Substitutions in a nanobody modelled against a DUF385 domain-containing protein

The target is a DUF385 domain-containing protein from Actinomycetota.

Target sequence: MLKVEGDLLRYNMNWLENLGAFGRDPKAKISDLNSVTRHKNPWTTEVLRGIRAPGTGFPFLIMLGTMWHRRGRDFCVVYKRNPVLILEFNGAGFKRWVIPDTRENLEVLKSAKPRVDLPE

Starting nanobody, numbered sequentially rather than by an antibody scheme: QVQLVESGGGLVQAGDSLRLSCAASGRTSGIVVMGWFRQAPGKERERVASINLGGGITDYADSVKGRFTISRDNAKRTLYLQMNTLKPEDTAVYYCAALLSGPLVYWGQGTQVTVSS

Co-folded model of the target and the binder:
């Protein structure tokens, strides 16, 4: 689930995600957030790009962890065929976060008052 | 269904070693990741280590890296956690966990590890 910590966004992984992602909670400055887009089908090369790093991945069921792409690393949390939000960031960390499109996550994004348009 | 049973906990002194075991039974063929979590009194449960069952890729929490080793014996369906150079901060109930691709997680009942100074 997304959390706001001062001027940072954090994806706070639950214990299932902690078990399967082989990494830590990503953090990024809210001011580095460049765009947020909604994708109804996460199992496309637009959403899941590049090569999977160590983590958990089974097509159409689950994708947890890092994906490596020439344009940067993506942090991915995908369950079944559920929609996702793609958060794109400027900076040295993960280029994109691919996270569940949930009401809770979207409400946290809205509360952060980012300079970018948010999906409804 | 998957059942997980931990063993090997106990009371030890700082600097000692312990090896935890987790026996898996039931419909274990669907397990894709296993791991160890721990919970100290008054704290949230935290991940200690993960192992992917296909390639033996491991990941550790920073607080245990270099001291703890996760491993698995596929033939015996047993997960291990070798804990070396134990510290009082390692005192917790240790839980085995198994992730299925569906996604679903099963937990063991936990085993107590107590490290005295």
């Amino acid at each position: 689930m997304l959390k706001v910590e001062g001027d940072l966004l954090r994806y706070n992984m639950n214990w299932l995600e902690n078990l399967g992602a082989f990494g830590r909670d990503p953090k990024a400055k809210i001011s580095d957030l460049n765009s947020v887009t909604r994708h109804k089908n996460p199992w496309t090369t637009e959403v899941l790009r590049g090569i999977r790093a160590p983590g958990t991945g089974f097509p159409f069921l689950i994708m947890l962890g890092t994906m490596w792409h020439r344009r940067g690393r993506d942090f991915c949390v995908v369950y079944k065929r559920n929609p996702v939000l793609i958060l794109e960031f400027n900076g040295a960390g993960f280029k994109r976060w691919v996270i569940p499109d949930t009401r809770e996550n979207l409400e946290v994004l809205k509360s952060a008052k980012p300079r970018v348009d948010l999906p409804e | 269904q998957v059942q997980l049973v931990e063993s090997g906990g106990g009371l030890v002194q700082a600097g000692d070693s312990l090896r935890l075991s987790c026996a898996a039974s039931g419909r274990t063929s669907g397990i894709v990741v296993m791991g160890w979590f721990r919970q100290a009194p008054g704290k949230e449960r935290e991940r200690v280590a993960s192992i992917n069952l296909g390639g033996g890729i491991t990941d550790y929490a920073d607080s245990v890296k270099g001291r703890f080793t996760i491993s698995r014996d596929n033939a015996k369906r047993t997960l291990y956690l070798q804990m070396n150079t134990l510290k009082p901060e390692d005192t917790a109930v240790y839980y085995c966990a198994a992730l299925l691709s569906g996604p679903l997680v099963y937990w063991g009942q936990g085993t107590q590890v107590t490290v005295s100074s």

All structures and effects on binding described here are computed predictions, not measurements.

Round 1. P103I, in the binder's CDR3, is strongly disfavored by the calculation. In the starting design, which serves as the reference, P103 rests against target L16, I62 and Y79, whereas the variant cannot be placed reliably on the target. Isoleucine is also hydrophobic, so the cost may lie in its branched shape or in losing proline's restraint on the loop. The reference is unchanged.

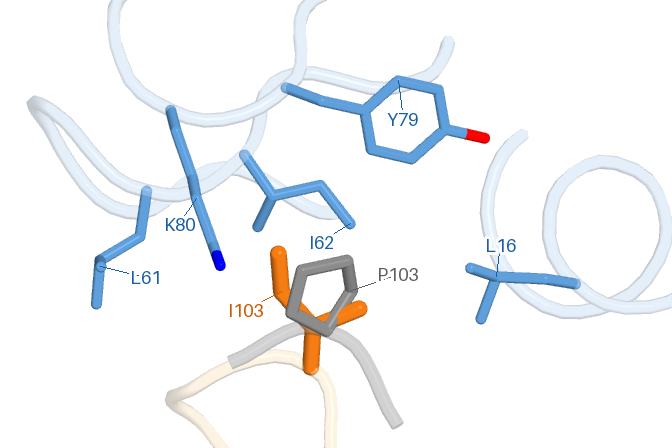
P103I near target L16, I62 and Y79, with the old side chain gray, the new one orange and target residues blue. Dashes in these pictures mark polar contacts in a single prediction; the discussion ignores those that don't recur across predictions.

Round 2. V32I in CDR1 and L104E in CDR3 are together predicted to be helpful. Binder V32 lies against target F58, and the larger isoleucine instead meets T56 in the same strand region. Position 104 has no persistent target contact as either leucine or glutamate. The altered packing at 32 may account for the gain, but the two effects are not separated. Both substitutions enter the reference.

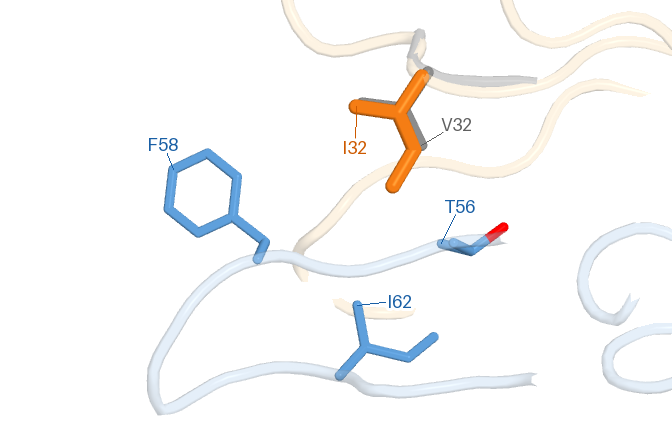
V32I with target T56, F58 and I62.

Round 3. The calculation strongly disfavors N52S in CDR2 combined with L99Q and P103S in CDR3. In the reference, binder N52 contacts target F22 and hydrogen-bonds to the backbone of G55, binder L99 covers the target's helical L16 and L19, and binder P103 meets target I62 and Y79. The variant has no dependable binding mode. Polar side chains at 99 and 103 probably suit these hydrophobic surfaces poorly, and serine may be too short to reach G55. None of the three is kept.

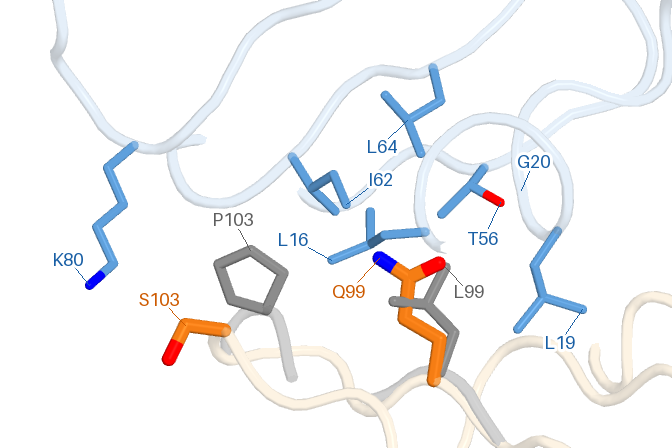
L99Q and P103S, overlaid on the reference pose, with target L16, L19, I62 and K80.

Round 4. V33A in CDR1, with N52Q and T58L in CDR2, is predicted to be very harmful. Binder V33 and N52 both lie against target F22, with V33 also touching L19, while binder T58 only grazes F22. The model finds no convincing placement for the variant. Alanine could leave a gap beside L19, and the longer glutamine could misplace the hydrogen bond to target G55, but neither is tested alone. The reference stays.

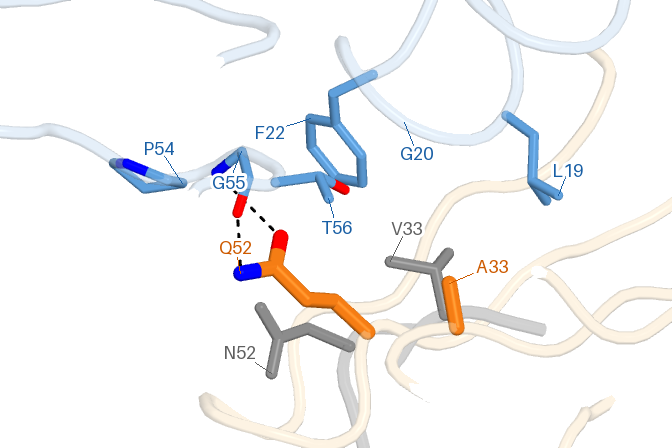
N52Q and V33A with target L19, F22, G55 and T56.

Round 5. G35F in CDR1, D59E in CDR2 and S101T in CDR3 are jointly disfavored by a wide margin. Binder G35 sits at the edge of contact with target L19, binder D59 rests on target F22, and binder S101 on target F58. The variant's orientation on the target is uncertain. D59E and S101T are conservative, so crowding by a phenyl ring where glycine has no side chain is a plausible but unproven cause. The set is discarded.

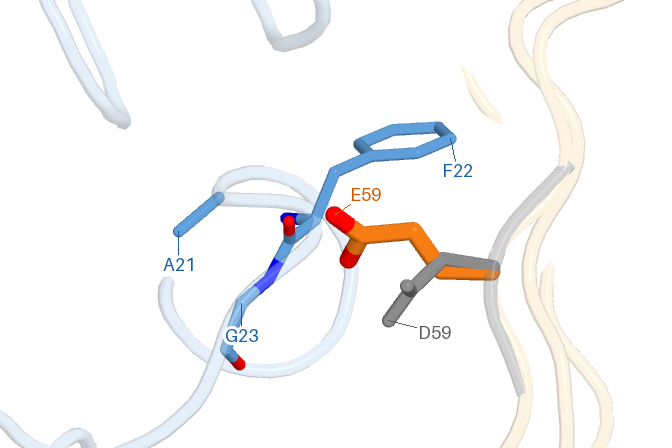
D59E, overlaid on the reference pose, with target A21, F22 and G23.

Round 6. Pairing S50D in CDR2 with S101N in CDR3 is predicted to be highly harmful. Binder S50 hydrogen-bonds to the backbone of target L19 and fits against L19 and F22, while binder S101 touches target F58. No reliable complex emerges for the variant. Aspartate would bring a charge into a nonpolar spot and normally cannot donate a hydrogen bond as the serine hydroxyl can, although S101N may also contribute. Neither is retained.

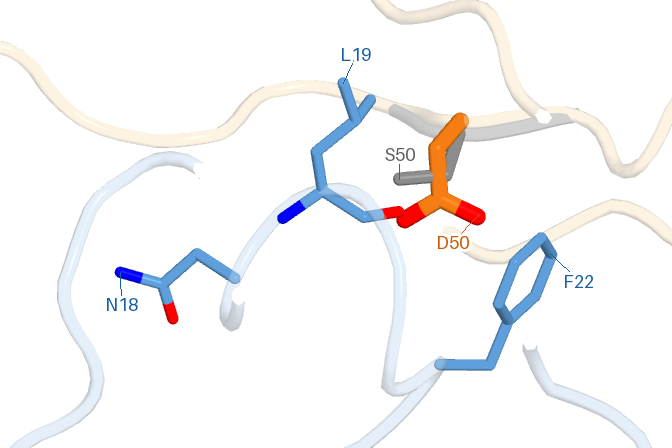
S50D, overlaid on the reference pose, with target N18, L19 and F22.

Round 7. P103I, now on the background of V32I and L104E, is disfavored by the calculation. Here the complex can be modelled: the isoleucine keeps proline's contacts with target I62 and Y79 and also reaches K80. The contacts therefore do not explain the decline. Together with round 1, this suggests that proline's shape or rigidity matters more than added hydrophobic bulk. P103 stays.

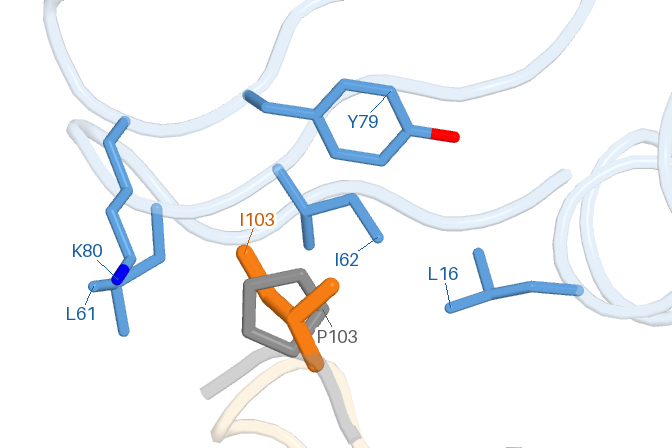
P103I with target I62, Y79 and K80.

Round 8. G35Q in CDR1 and G102P in CDR3 together prove strongly disfavored by the calculation. The binder's glycines make only glancing contact, G35 with target L19 and G102 with target L61 and K80, yet the variant is not docked with any certainty. Position 35 may lack room for a large side chain, consistent with round 5, and proline may forbid a backbone conformation needed at 102. Both glycines remain.

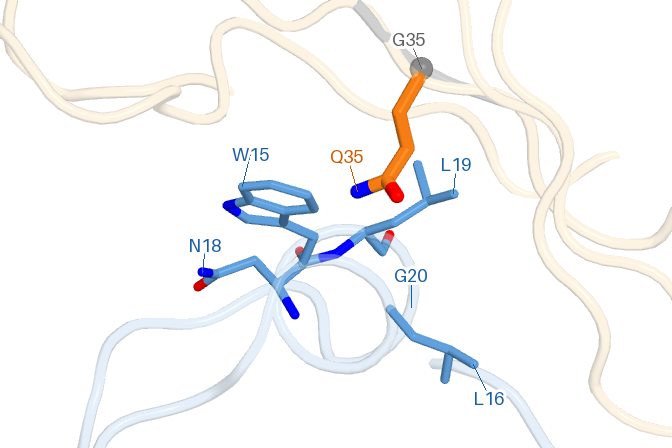
G35Q, overlaid on the reference pose, with target W15, L16, N18 and L19.

Round 9. I32L, in CDR1, is predicted to be helpful. Binder I32 contacts target T56, and leucine holds that contact while also reaching F58. The two side chains have the same size, but leucine branches farther from the backbone, which appears to let it span both strand residues. L32 is carried forward.

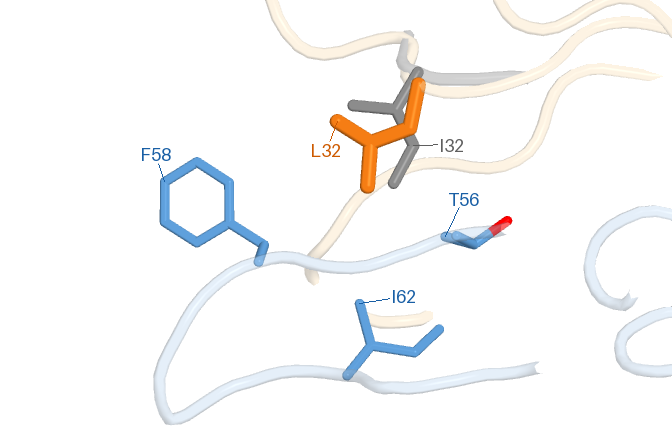
I32L with target T56, F58 and I62.

Round 10. A large penalty is predicted for S50K in CDR2 combined with S101P and P103K in CDR3. In the reference, binder S50 is bonded to the backbone of target L19 beside F22, binder S101 touches target F58, and binder P103 nestles among target L16, I62 and Y79. The variant has no well-defined position on the target. Long, charged lysines seem ill suited to either hydrophobic site, and moving the proline could reshape CDR3. The causes cannot be separated, and the reference is unchanged.

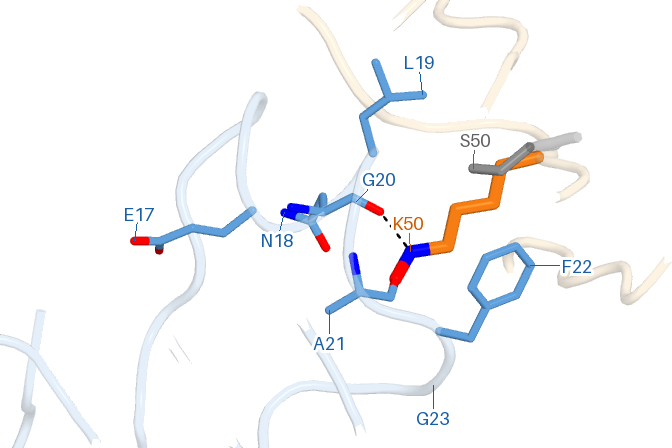
S50K with target N18, L19, G20 and F22.

Round 11. V105E, in CDR3, is predicted to be very harmful. Binder V105 lies on L16 of the target's helix, and with glutamate there the model no longer settles on a complex. The likely reason is that a carboxylate pressed against leucine gives up water without gaining a polar partner. The same residue is accommodated next door at binder position 104, which has no lasting target contact. Valine is kept.

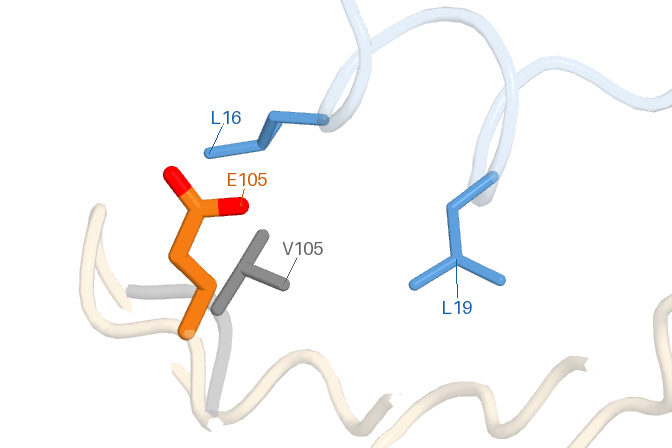
V105E, overlaid on the reference pose, with target L16 and L19.

Round 12. The calculation heavily disfavors V33W in CDR1 together with I51D in CDR2. Binder V33 is enclosed by target L19, F22 and T56, whereas binder I51 only brushes F22. The variant yields no trustworthy binding mode. Tryptophan is probably too large for the space that valine fills. Position 51 usually faces the core of a nanobody, so aspartate could also disturb the binder's own fold. Both are dropped.

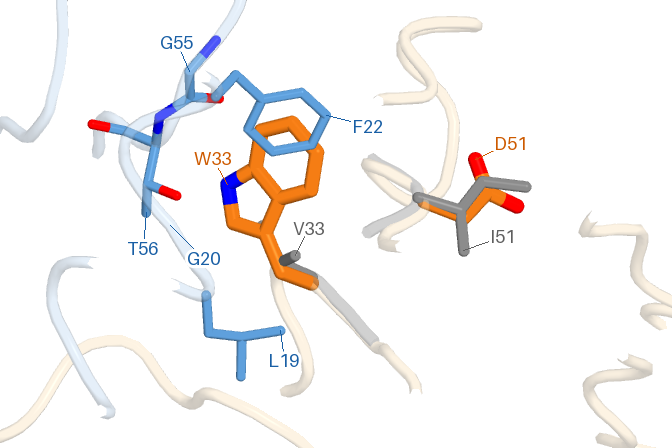
V33W and I51D, overlaid on the reference pose, with target L19, F22 and T56.

Round 13. S101R, in CDR3, is favored by the calculation. Serine touches target F58, while arginine lies along both F58 and L61, and binder L99 gains a contact with target I62. No salt bridge appears, so the benefit probably comes from arginine's long aliphatic stem covering the hydrophobic strand surface, with its charged tip free to stay solvated. R101 joins the reference.

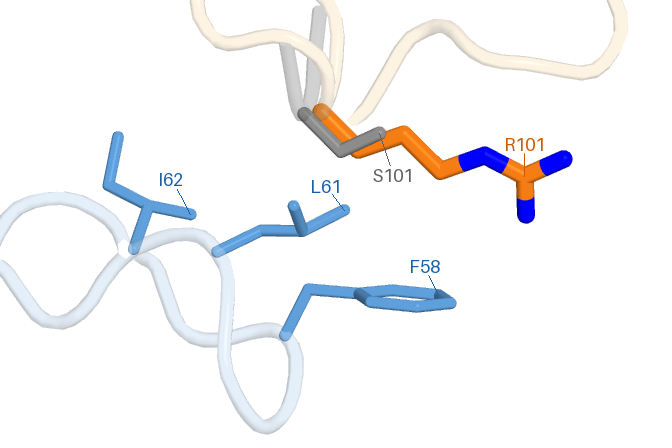
S101R with target F58, L61 and I62.

Round 14. A97N, at the base of CDR3, is predicted to be harmful. Alanine is barely within reach of target L19, and asparagine makes fuller contact with it. Elsewhere, binder D59 gains a hydrogen bond to the backbone of target G23, and binder L32 loses target F58. A polar amide against leucine may cost more than the closer contact returns. A97 is retained.

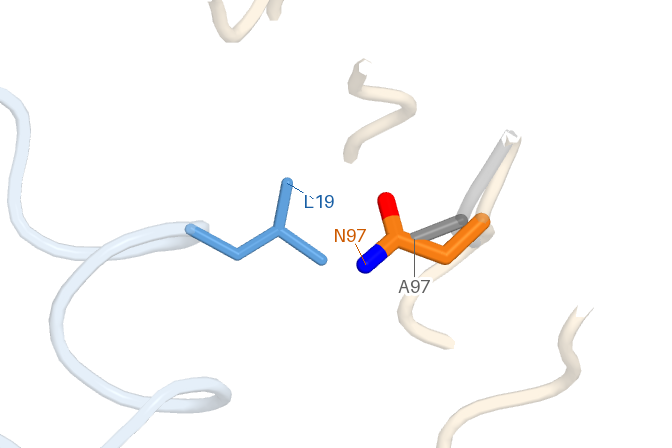
A97N with target L19.

Round 15. V33T, in CDR1, is predicted to be harmless, leaving the design about level with the reference. Threonine has nearly the shape of valine and preserves the contacts with target L19 and F22, while a hydrogen bond replaces the packing against target T56. Binder D59 also bonds to the backbone of target G23. The new bonds may merely offset the cost of burying a hydroxyl. The reference keeps valine.

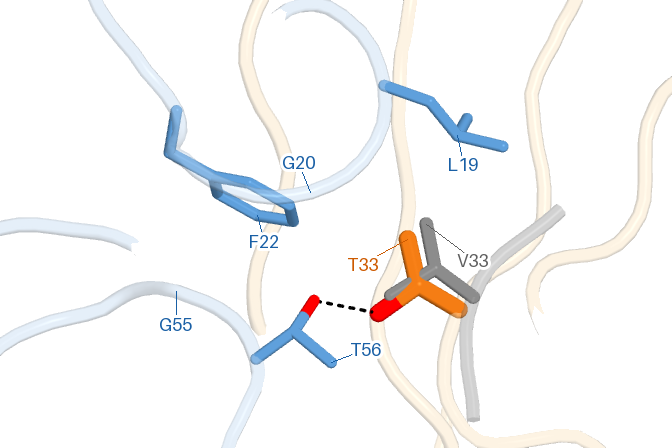
V33T with target L19, F22 and T56.

Round 16. The calculation favors V105L, in CDR3. Valine contacts target L16, and the longer leucine covers both W15 and L16 on the helix. The gain comes even though binder L32 loses target F58 and binder L99 loses target I62. Set beside V105E, this suggests that the site rewards extra reach when the side chain is nonpolar. L105 is adopted.

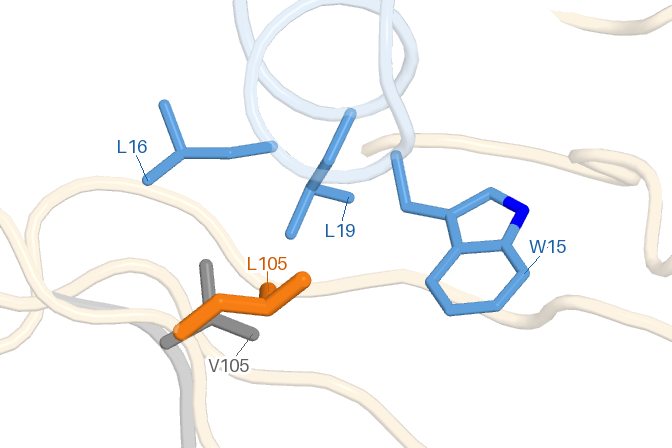
V105L with target W15, L16 and L19.

Round 17. G30S and V33T in CDR1, with L100T in CDR3, are predicted to be helpful. Binder T33 again keeps target L19 and F22 and hydrogen-bonds to T56, while positions 30 and 100 have no steady target contact before or after. Binder L32 and L99 recover target F58 and I62, respectively, and binder N52 bonds to the backbone of target G55. The backbone hydrogen bond from binder R45 to target W15 is lost, as is the contact of binder I57 with target F22. Because V33T alone is neutral in round 15, the gain may reflect indirect effects on the loops or the changed background. All three enter the reference.

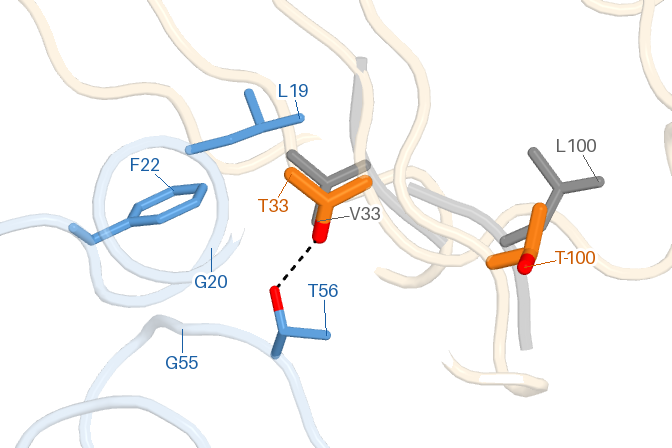
V33T and L100T with target L19, F22 and T56.

Round 18. T33E, in CDR1, is strongly disfavored by the calculation. Binder T33 fits between target L19 and F22 and bonds to T56, but the glutamate variant cannot be positioned reliably. A small neutral hydroxyl is evidently tolerated here, whereas a longer, charged side chain is probably both crowded and poorly solvated. T33 stays.

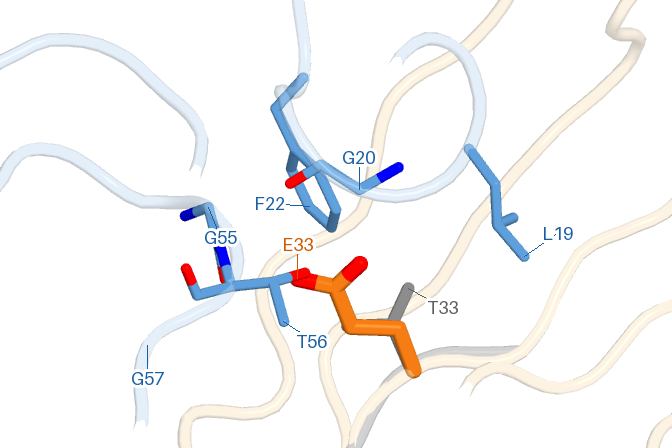
T33E, overlaid on the reference pose, with target L19, F22 and T56.

The best design overall is the reference from round 17, which differs from the start by G30S, V32L, V33T, L100T, S101R, L104E and V105L. It is strongly favored over the starting nanobody, and its interface is predicted with confidence.

Final sequence: QVQLVESGGGLVQAGDSLRLSCAASGRTSSILTMGWFRQAPGKERERVASINLGGGITDYADSVKGRFTISRDNAKRTLYLQMNTLKPEDTAVYYCAALTRGPELYWGQGTQVTVSS

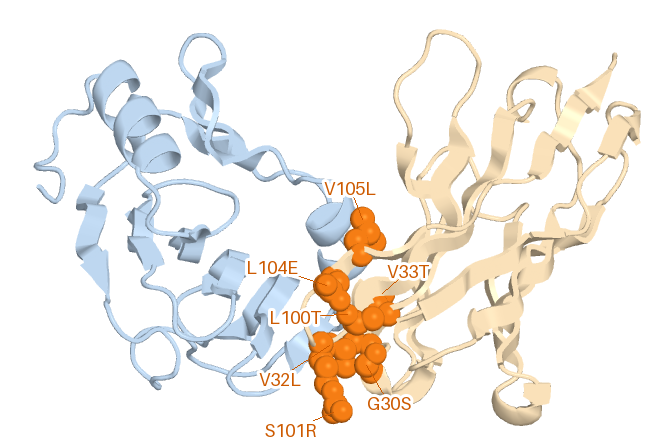
The whole final complex, with the target pale blue, the binder pale orange and side chains that differ from the start as orange spheres.

The predictions favor a binder that covers the target's hydrophobic helix and strands with closely fitting side chains. On the helix, target W15, L16 and L19 are met by binder F37, L99, L105 and W107, with leucine preferred to valine at 105. On the strands, target T56, F58, L61, I62 and Y79 call for leucine at binder position 32, a long side chain such as arginine at 101, and proline at 103. The site between target L19, F22 and T56 suits a compact, branched residue at binder position 33, either valine or threonine.

Polar contacts complete the modelled interface. Binder R47, S50 and N52 hydrogen-bond to the backbones of target N18, L19 and G55, respectively, and binder D62 forms a salt bridge with target R24, although none of these is tested in isolation.

The calculation argues against glutamate at binder positions 33 and 105, asparagine at 97 and isoleucine at 103. Less certainly, since the evidence comes from combined substitutions, it disfavors bulk at 33 and 35, charge at 50, a polar residue at 99, and changes to N52 or G102. Added contacts alone do not ensure a predicted gain, as A97N and P103I show, so each side chain should also match the shape and polarity of the surface it meets.